User: What chemical problem does this site on the polyhydroxyalkanoic acid system protein from Thermotogae pose for a nanobody?

Target: MKELSVIIEHTLGIEEAIKRLNKKIEELKSEYEGKFALDSTWEDDSLRFRLKAAGMKTEGSVKFADSTVTLSGKLPLTLAAFRGRIESTLRAELLKVLCDCD

Starting nanobody: AVQLQASGGGFVQPGGSLRLSCAASGFRFRLYGMGWFRQAPGKEREFVSAIKGISGTTYYADSVKGRFTISRDNSKNTVYLQMNSLRAEDTATYYCAASNSQNAGPDDFKYWGQGTQVTVSS

This is the structural model for those sequences.
């Protein structure tokens, strides 16, 4: 298993960051119903998750703070060579959610 | 430690109303889902209603839709169940429950309070 970590800086404050990511998770579950299974639980200001998609399982956490959101997880060794690309994609998507733009 | 304390039960005639309260402590109330379940003697505990933490989305068993309303007050760490148009079949012990799951189903409620008795009788 190869570790993956993405840190996003934001200006939203912790409560708005939580609200936006929670809303995005609910939207994704609705749009892709049946395509993946996501089990997530709160532990303080962290959301721990287990994701099943395409026959693969991964787990990790999202830690919320006043000016950052940190996504941590583990990649199957079959995807380790793509870690950089996966991190860049996740960063781009998280920036869209947490951006105080437009 | 997670603590849930339900209250507000009592005796009421059919067609009457009651409001149950559940005071919570020991967790970040705003983030947790809250729910009400009930159990009549000799029957399995059944789902009544739930409310999500962050979004506030509400869910109801078909048997109580239109009659019961769940709500929460995050400033008081309290969830409520307003029960209107009560029927004899609503007689049960009502339990407050909590879940740290982001999207809890009925099987995801892991923290339970003591029950409060609701009796609907002429």
């Amino acid at each position: 298993m190869k570790e993956l970590s993405v840190i996003i800086e934001h200006t939203l404050g912790i409560e708005e960051a939580i609200k936006r990511l929670n809303k995005k998770i609910e939207e994704l579950k609705s749009e892709y119903e049946g395509k993946f299974a996501l089990d997530s639980t709160w532990e303080d200001d962290s959301l721990r998750f287990r994701l099943k998609a395409a026959g693969m399982k991964t787990e990790g956490s999202v830690k919320f703070a006043d000016s950052t959101v940190t996504l941590s997880g583990k990649l199957p060794l079959t995807l380790a060579a793509f870690r950089g690309r996966i991190e860049s994609t996740l960063r781009a998507e998280l920036l869209k959610v947490l951006c105080d733009c437009d | 430690a997670v603590q849930l304390q339900a209250s507000g039960g009592g005796f009421v005639q059919p067609g009457g109303s009651l409001r149950l309260s559940c005071a919570a402590s020991g967790f970040r109330f705003r983030l947790y889902g809250m729910g009400w379940f009930r159990q009549a003697p000799g029957k399995e505990r059944e789902f009544v209603s739930a409310i999500k933490g962050i979004s506030g989305t509400t869910y109801y068993a078909d048997s109580v839709k239109g009659r019961f309303t769940i709500s929460r007050d995050n400033s008081k760490n309290t969830v409520y169940l307003q029960m209107n148009s009560l029927r004899a079949e609503d007689t049960a012990t009502y339990y407050c429950a909590a879940s740290n799951s982001q999207n809890a189903g009925p099987d995801d409620f892991k923290y339970w309070g003591q029950g409060t008795q609701v009796t609907v009788s002429s």

Advisor: The binder must cover hydrophobic side chains while satisfying the charges and backbone groups around them. The target presents I18, E15 and E26 on a helical face, W42 and D39 on a strand, and D45 in a loop. Numbering is sequential along each chain. All structures and binding outcomes here are computed, not measured.

User: Does the first step, Q102H, make this binder stickier?

Advisor: No, it is predicted to be far less sticky. In CDR3, Q102 hydrogen-bonds to the target's N22 and K29, pairs backbones with S40 and rests against L47. The variant has no reliable pose, but a rigid histidine ring may fit poorly where a flexible amide sits. The starting design remains the current lead.

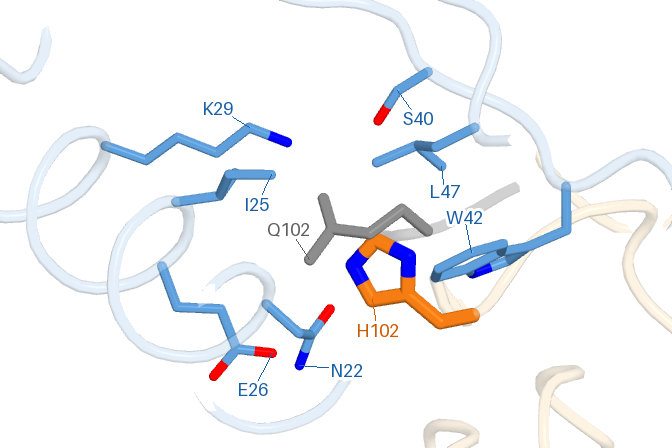
Q102H is overlaid on the earlier pose near target N22, K29 and S40, with the old side chain gray, the new one orange and target residues blue. Here and below, any dashes link polar atoms that lie close in one sampled model; a bond that most other predictions lack is treated as absent in the text.

User: If the binder carried L31F+I54Y, would its binding get stronger?

Advisor: No, it is expected to weaken. L31 in CDR1 and I54 in CDR2 both lie against the target's I18 and W42. Aromatic rings might crowd that patch, though the variant's placement is too uncertain to tell. Neither change is kept.

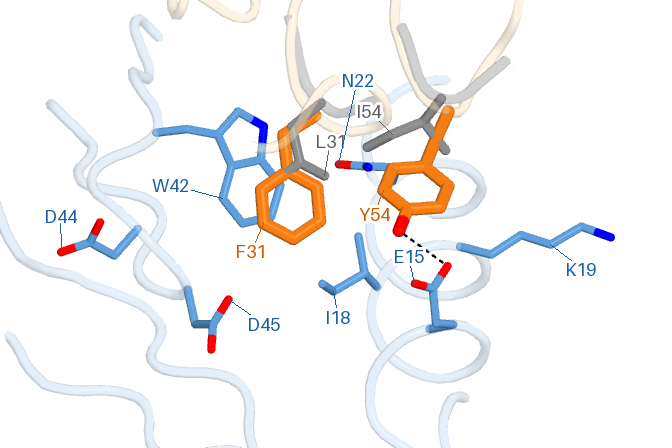
L31F+I54Y is shown with target I18, N22 and W42.

User: Might L31M+N100M be expected to bind more poorly?

Advisor: Yes, much poorer binding is expected, so the pair is dropped. Besides altering L31's hydrophobic contact, it replaces CDR3's N100, which touches target T41 and hydrogen-bonds to the backbone of W42. The new contacts are unclear. Methionine lacks asparagine's hydrogen-bonding amide, but either change could be responsible.

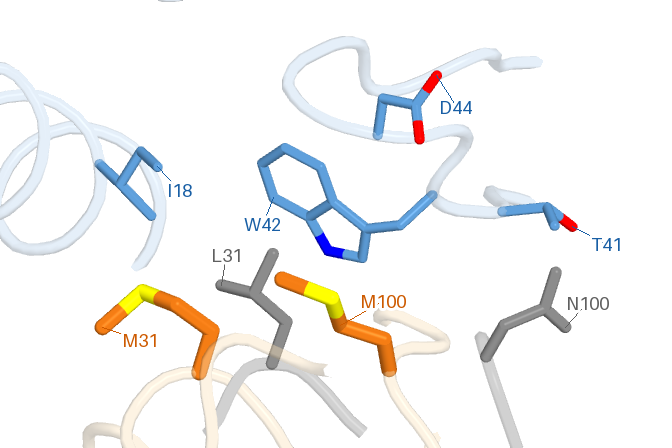
L31M+N100M is shown with target I18, T41 and W42.

User: Is binding better after R28K+Y32F, or not?

Advisor: It's predicted to be far worse, and the current lead stands. In CDR1, R28 forms a salt bridge with target D45, while Y32 only grazes W42. Lysine keeps the charge and phenylalanine the ring, yet no dependable pose emerges, so the contacts leave this large loss unexplained.

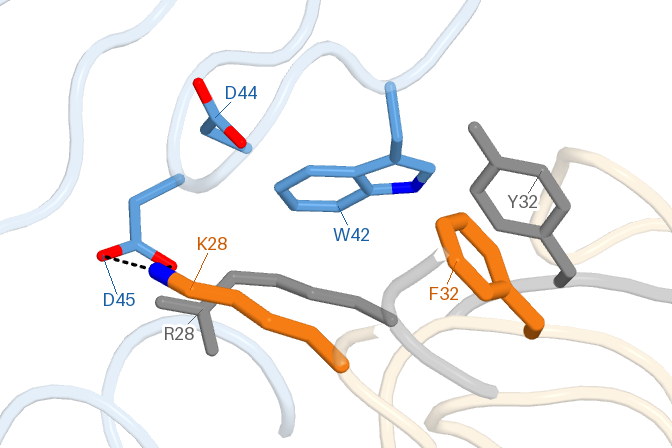
R28K+Y32F appears beside target W42, D44 and D45.

User: Does I54V+Q102Y make the binder stickier?

Advisor: No, it is modelled as less sticky and is set aside. Valine shortens a side chain touching target I18, N22 and W42, while tyrosine replaces Q102's amide with a bulky ring. Without a trustworthy pose, this step cannot separate their effects.

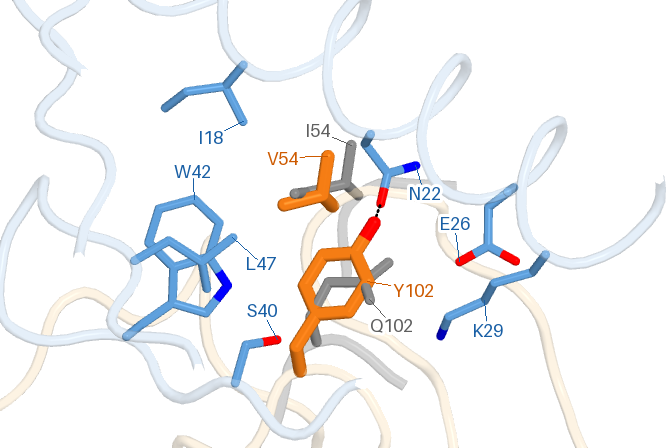
I54V+Q102Y is shown with target I18, N22, S40 and W42.

User: If the binder carried D108R, would its binding get stronger?

Advisor: Yes, it is predicted to get stronger. D108 in CDR3 has no stable contact, whereas arginine makes a salt bridge with target D39. Reversing the charge near an acidic side chain plausibly explains the gain. The binder's N103 also gains a hydrogen bond to the backbone of target S40, although Q102 stops packing against that residue. This becomes the current lead.

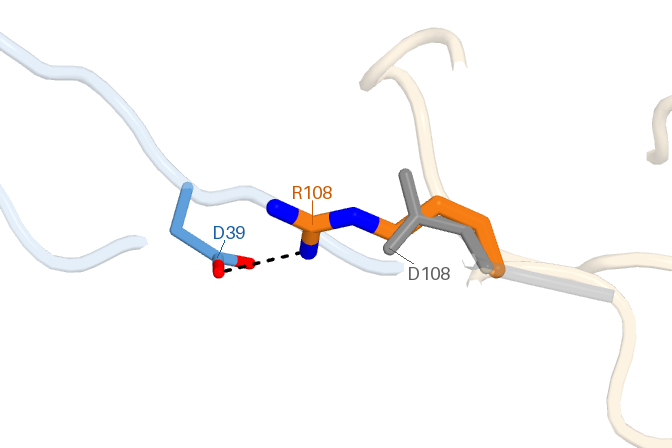
D108R appears beside target D39.

User: Might adding L31I+N100W make it bind more poorly?

Advisor: Yes, far poorer binding is expected, and neither change stays. Isoleucine alters the shape facing target I18 and W42, and tryptophan puts a large ring where N100 meets the strand backbone. Either could disturb the fit, but the variant cannot be placed with confidence.

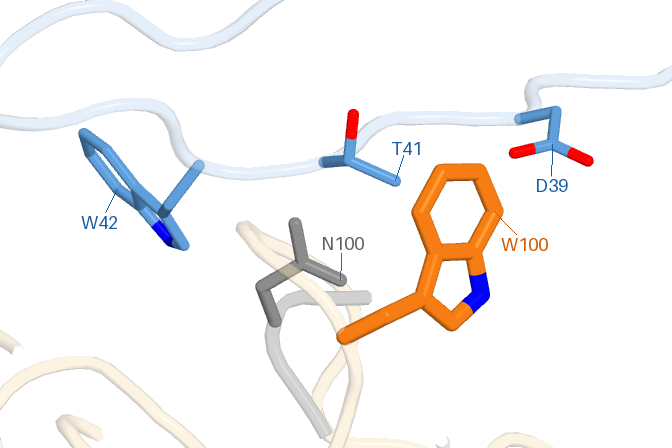
N100W is overlaid on the earlier pose near target D39, T41 and W42.

User: Is binding better after R30Y+Q102W, or not?

Advisor: No, the prediction is much worse, so the current lead holds. At CDR1 position 30, tyrosine still touches target E15 but loses arginine's salt bridge. W102 keeps the hydrogen bonds to target N22 and S40 and packs more widely, reaching L21 and L47, yet loses the hydrogen bond Q102 makes to W42 in the current lead. The added packing may not repay the lost polar interactions.

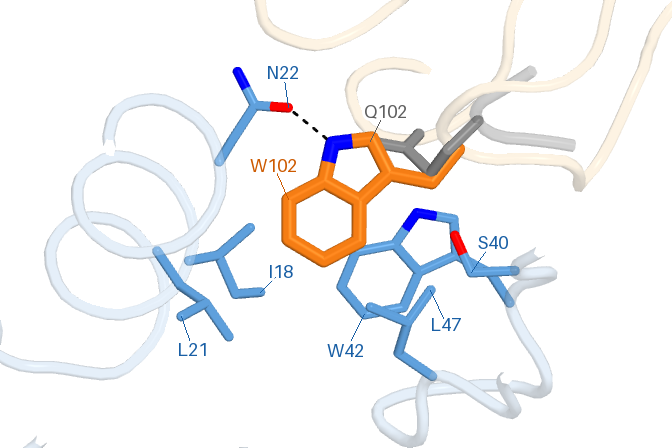
Q102W is shown among target L21, N22, S40, W42 and L47.

User: Does K52R+R108D make the binder stickier?

Advisor: No, it is computed to be far less sticky and is discarded. K52 in CDR2 pairs with target E26, and R108 with D39. No reliable pose is available. Undoing the helpful change at 108 probably contributes, leaving the effect of K52R unknown.

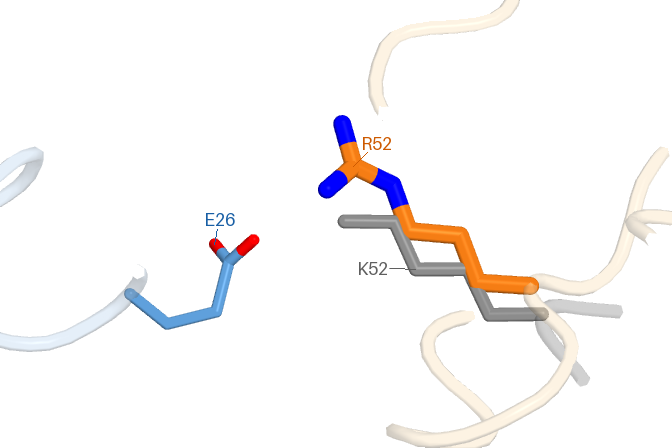
K52R appears beside target E26.

User: If it carried K110D, would binding get stronger?

Advisor: No, it is predicted to weaken greatly, so K110 stays. Neither side chain at this CDR3 position makes a lasting target contact, though the binder's I54 loses its packing against target I18. Added negative charge may be unfavorable near an acidic site, or the loop may shift. The contacts alone don't settle it.

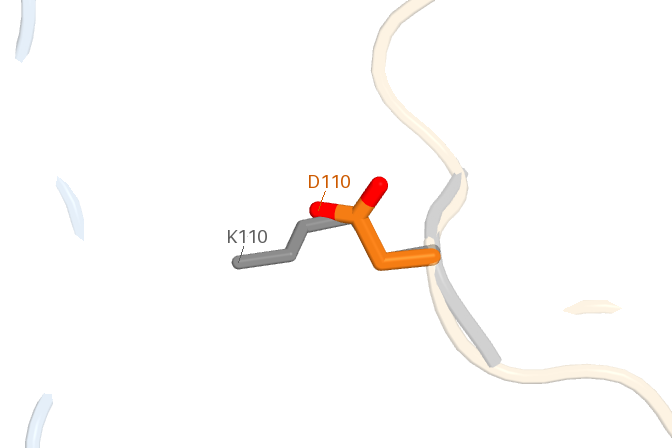
K110D is shown with no target residue close enough to draw.

User: Might G105N+R108D be expected to bind more poorly?

Advisor: Yes, much poorer binding is expected, and the pair is dropped. It again removes the arginine that pairs with target D39. G105 has no persistent contact, but glycine may permit a CDR3 shape that asparagine hinders. The variant's pose is too uncertain to check that.

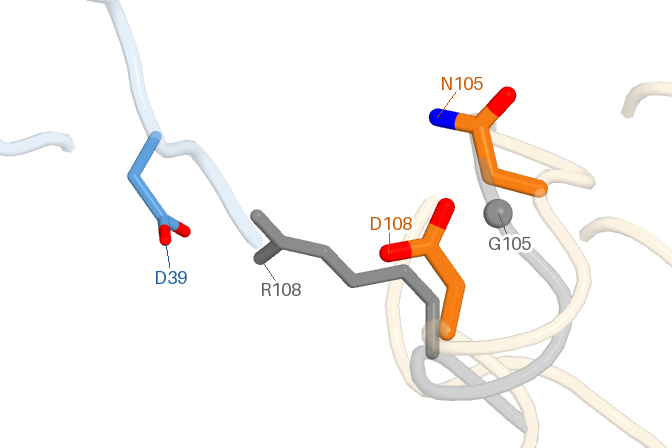
G105N+R108D is overlaid on the earlier pose near target D39.

User: Is binding better after R28Q+R30F, or not?

Advisor: Better, yes, in the prediction. Q28 replaces the salt bridge to target D45 with a hydrogen bond. F30 gives up the salt bridge to E15 but still lies against it and now reaches I18. Covering more hydrophobic surface may outweigh the lost charge pairs, though neither change is tested alone. Both enter the current lead.

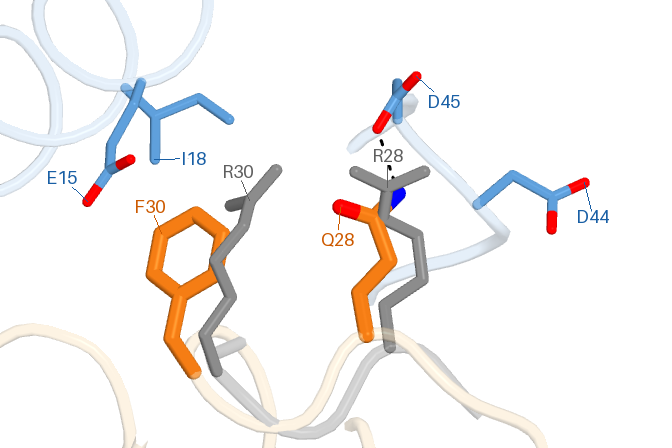
R28Q+R30F is shown with target E15, I18 and D45.

User: Does Q28R+F30I make it stickier?

Advisor: No, it is predicted to be about equally sticky. R28 forms salt bridges with target E15 and D45, but I30 only brushes K19, losing the ring's packing against E15 and I18. The binder's I54 also stops packing against W42. Gains and losses may cancel, and the current lead is unchanged.

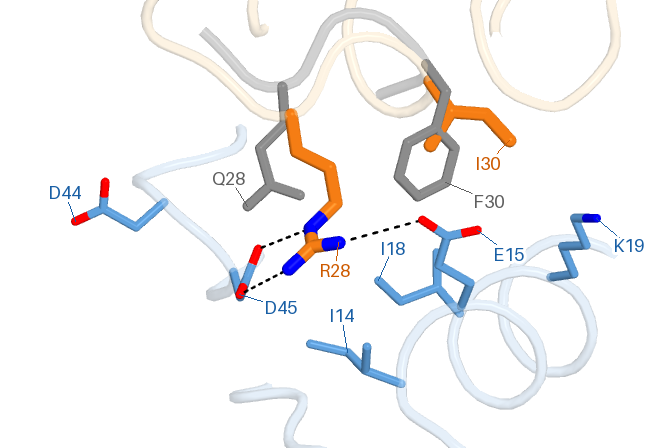
Q28R+F30I is shown with target E15, I18, K19 and D45.

User: If it carried N100D+S101K, would binding get stronger?

Advisor: No, it is expected to weaken sharply, so neither change is kept. N100 hydrogen-bonds to the backbone of target W42, while S101 lightly touches S40 and T41. Aspartate's side chain cannot donate a hydrogen bond, and lysine adds bulk and charge beside the strand. With no dependable pose, both explanations are tentative.

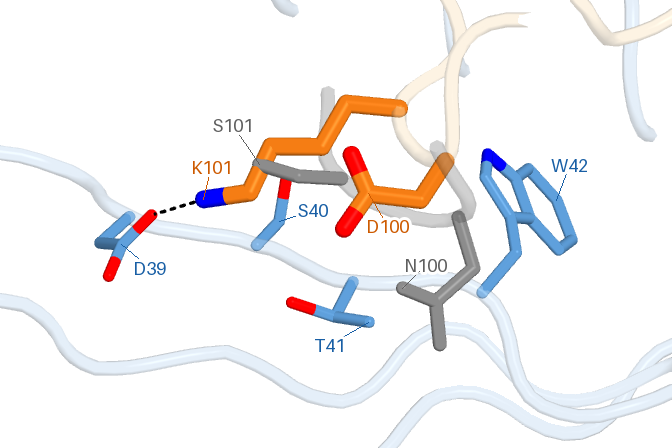
N100D+S101K appears beside target S40, T41 and W42.

User: Might Q28R+S99T be expected to bind more poorly?

Advisor: No; it is predicted to bind better and becomes the current lead. Arginine turns the hydrogen bond to target D45 back into a salt bridge, this time with F30 retained. CDR3 position 99 has no stable contact as either serine or threonine. The salt bridge is a plausible cause, but an indirect benefit from T99 is also possible.

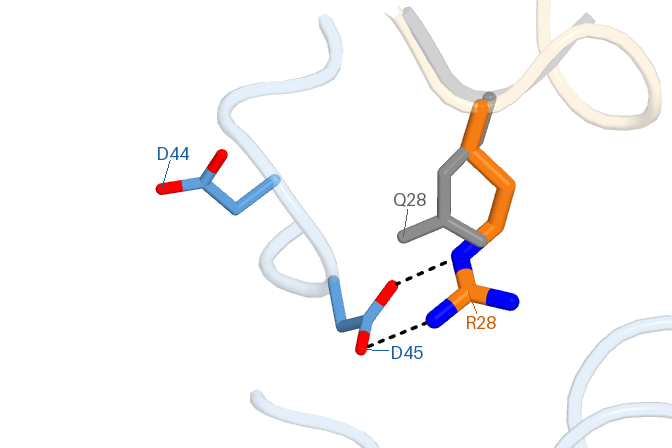
Q28R appears beside target D44 and D45.

User: Is binding better after I54V, or not?

Advisor: Not better; predicted binding is about unchanged. Valine keeps isoleucine's contacts with target I18, K19 and N22 but no longer reaches W42, suggesting that contact is dispensable here. I54 stays.

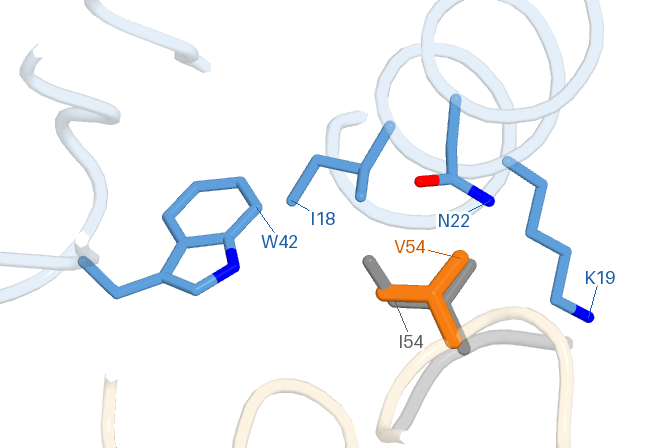
I54V is shown with target I18, K19, N22 and W42.

User: Which design is best overall?

Advisor: The one carrying R30F+S99T+D108R relative to the start. It is predicted to bind far better than the starting design, with a confidently modelled interface.

Final sequence: AVQLQASGGGFVQPGGSLRLSCAASGFRFFLYGMGWFRQAPGKEREFVSAIKGISGTTYYADSVKGRFTISRDNSKNTVYLQMNSLRAEDTATYYCAATNSQNAGPDRFKYWGQGTQVTVSS

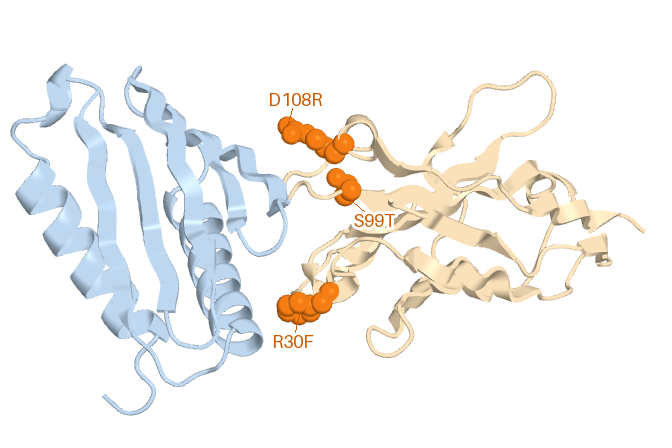
The whole final complex shows the target in pale blue and the binder in pale orange, with R30F, S99T and D108R as orange spheres.

User: What does this target want from a binder?

Advisor: The predictions favor hydrophobic packing flanked by positive charge. The binder's F30, L31 and I54 cover target I18, with L31 and I54 also reaching W42. A ring suits position 30, and either isoleucine or valine serves at 54. The binder's R28, K52 and R108 pair with target D45, E26 and D39 respectively, and only the gain at 108 is isolated by a single change. Along the target's strand, the binder's N100, Q102 and N103 hydrogen-bond to the backbone at W42, S40 and L38.

The predictions favor keeping those amide residues and avoiding acids at 108 and 110 or rings at 102. Replacing L31 or N100 also looks risky, although that evidence comes only from paired changes.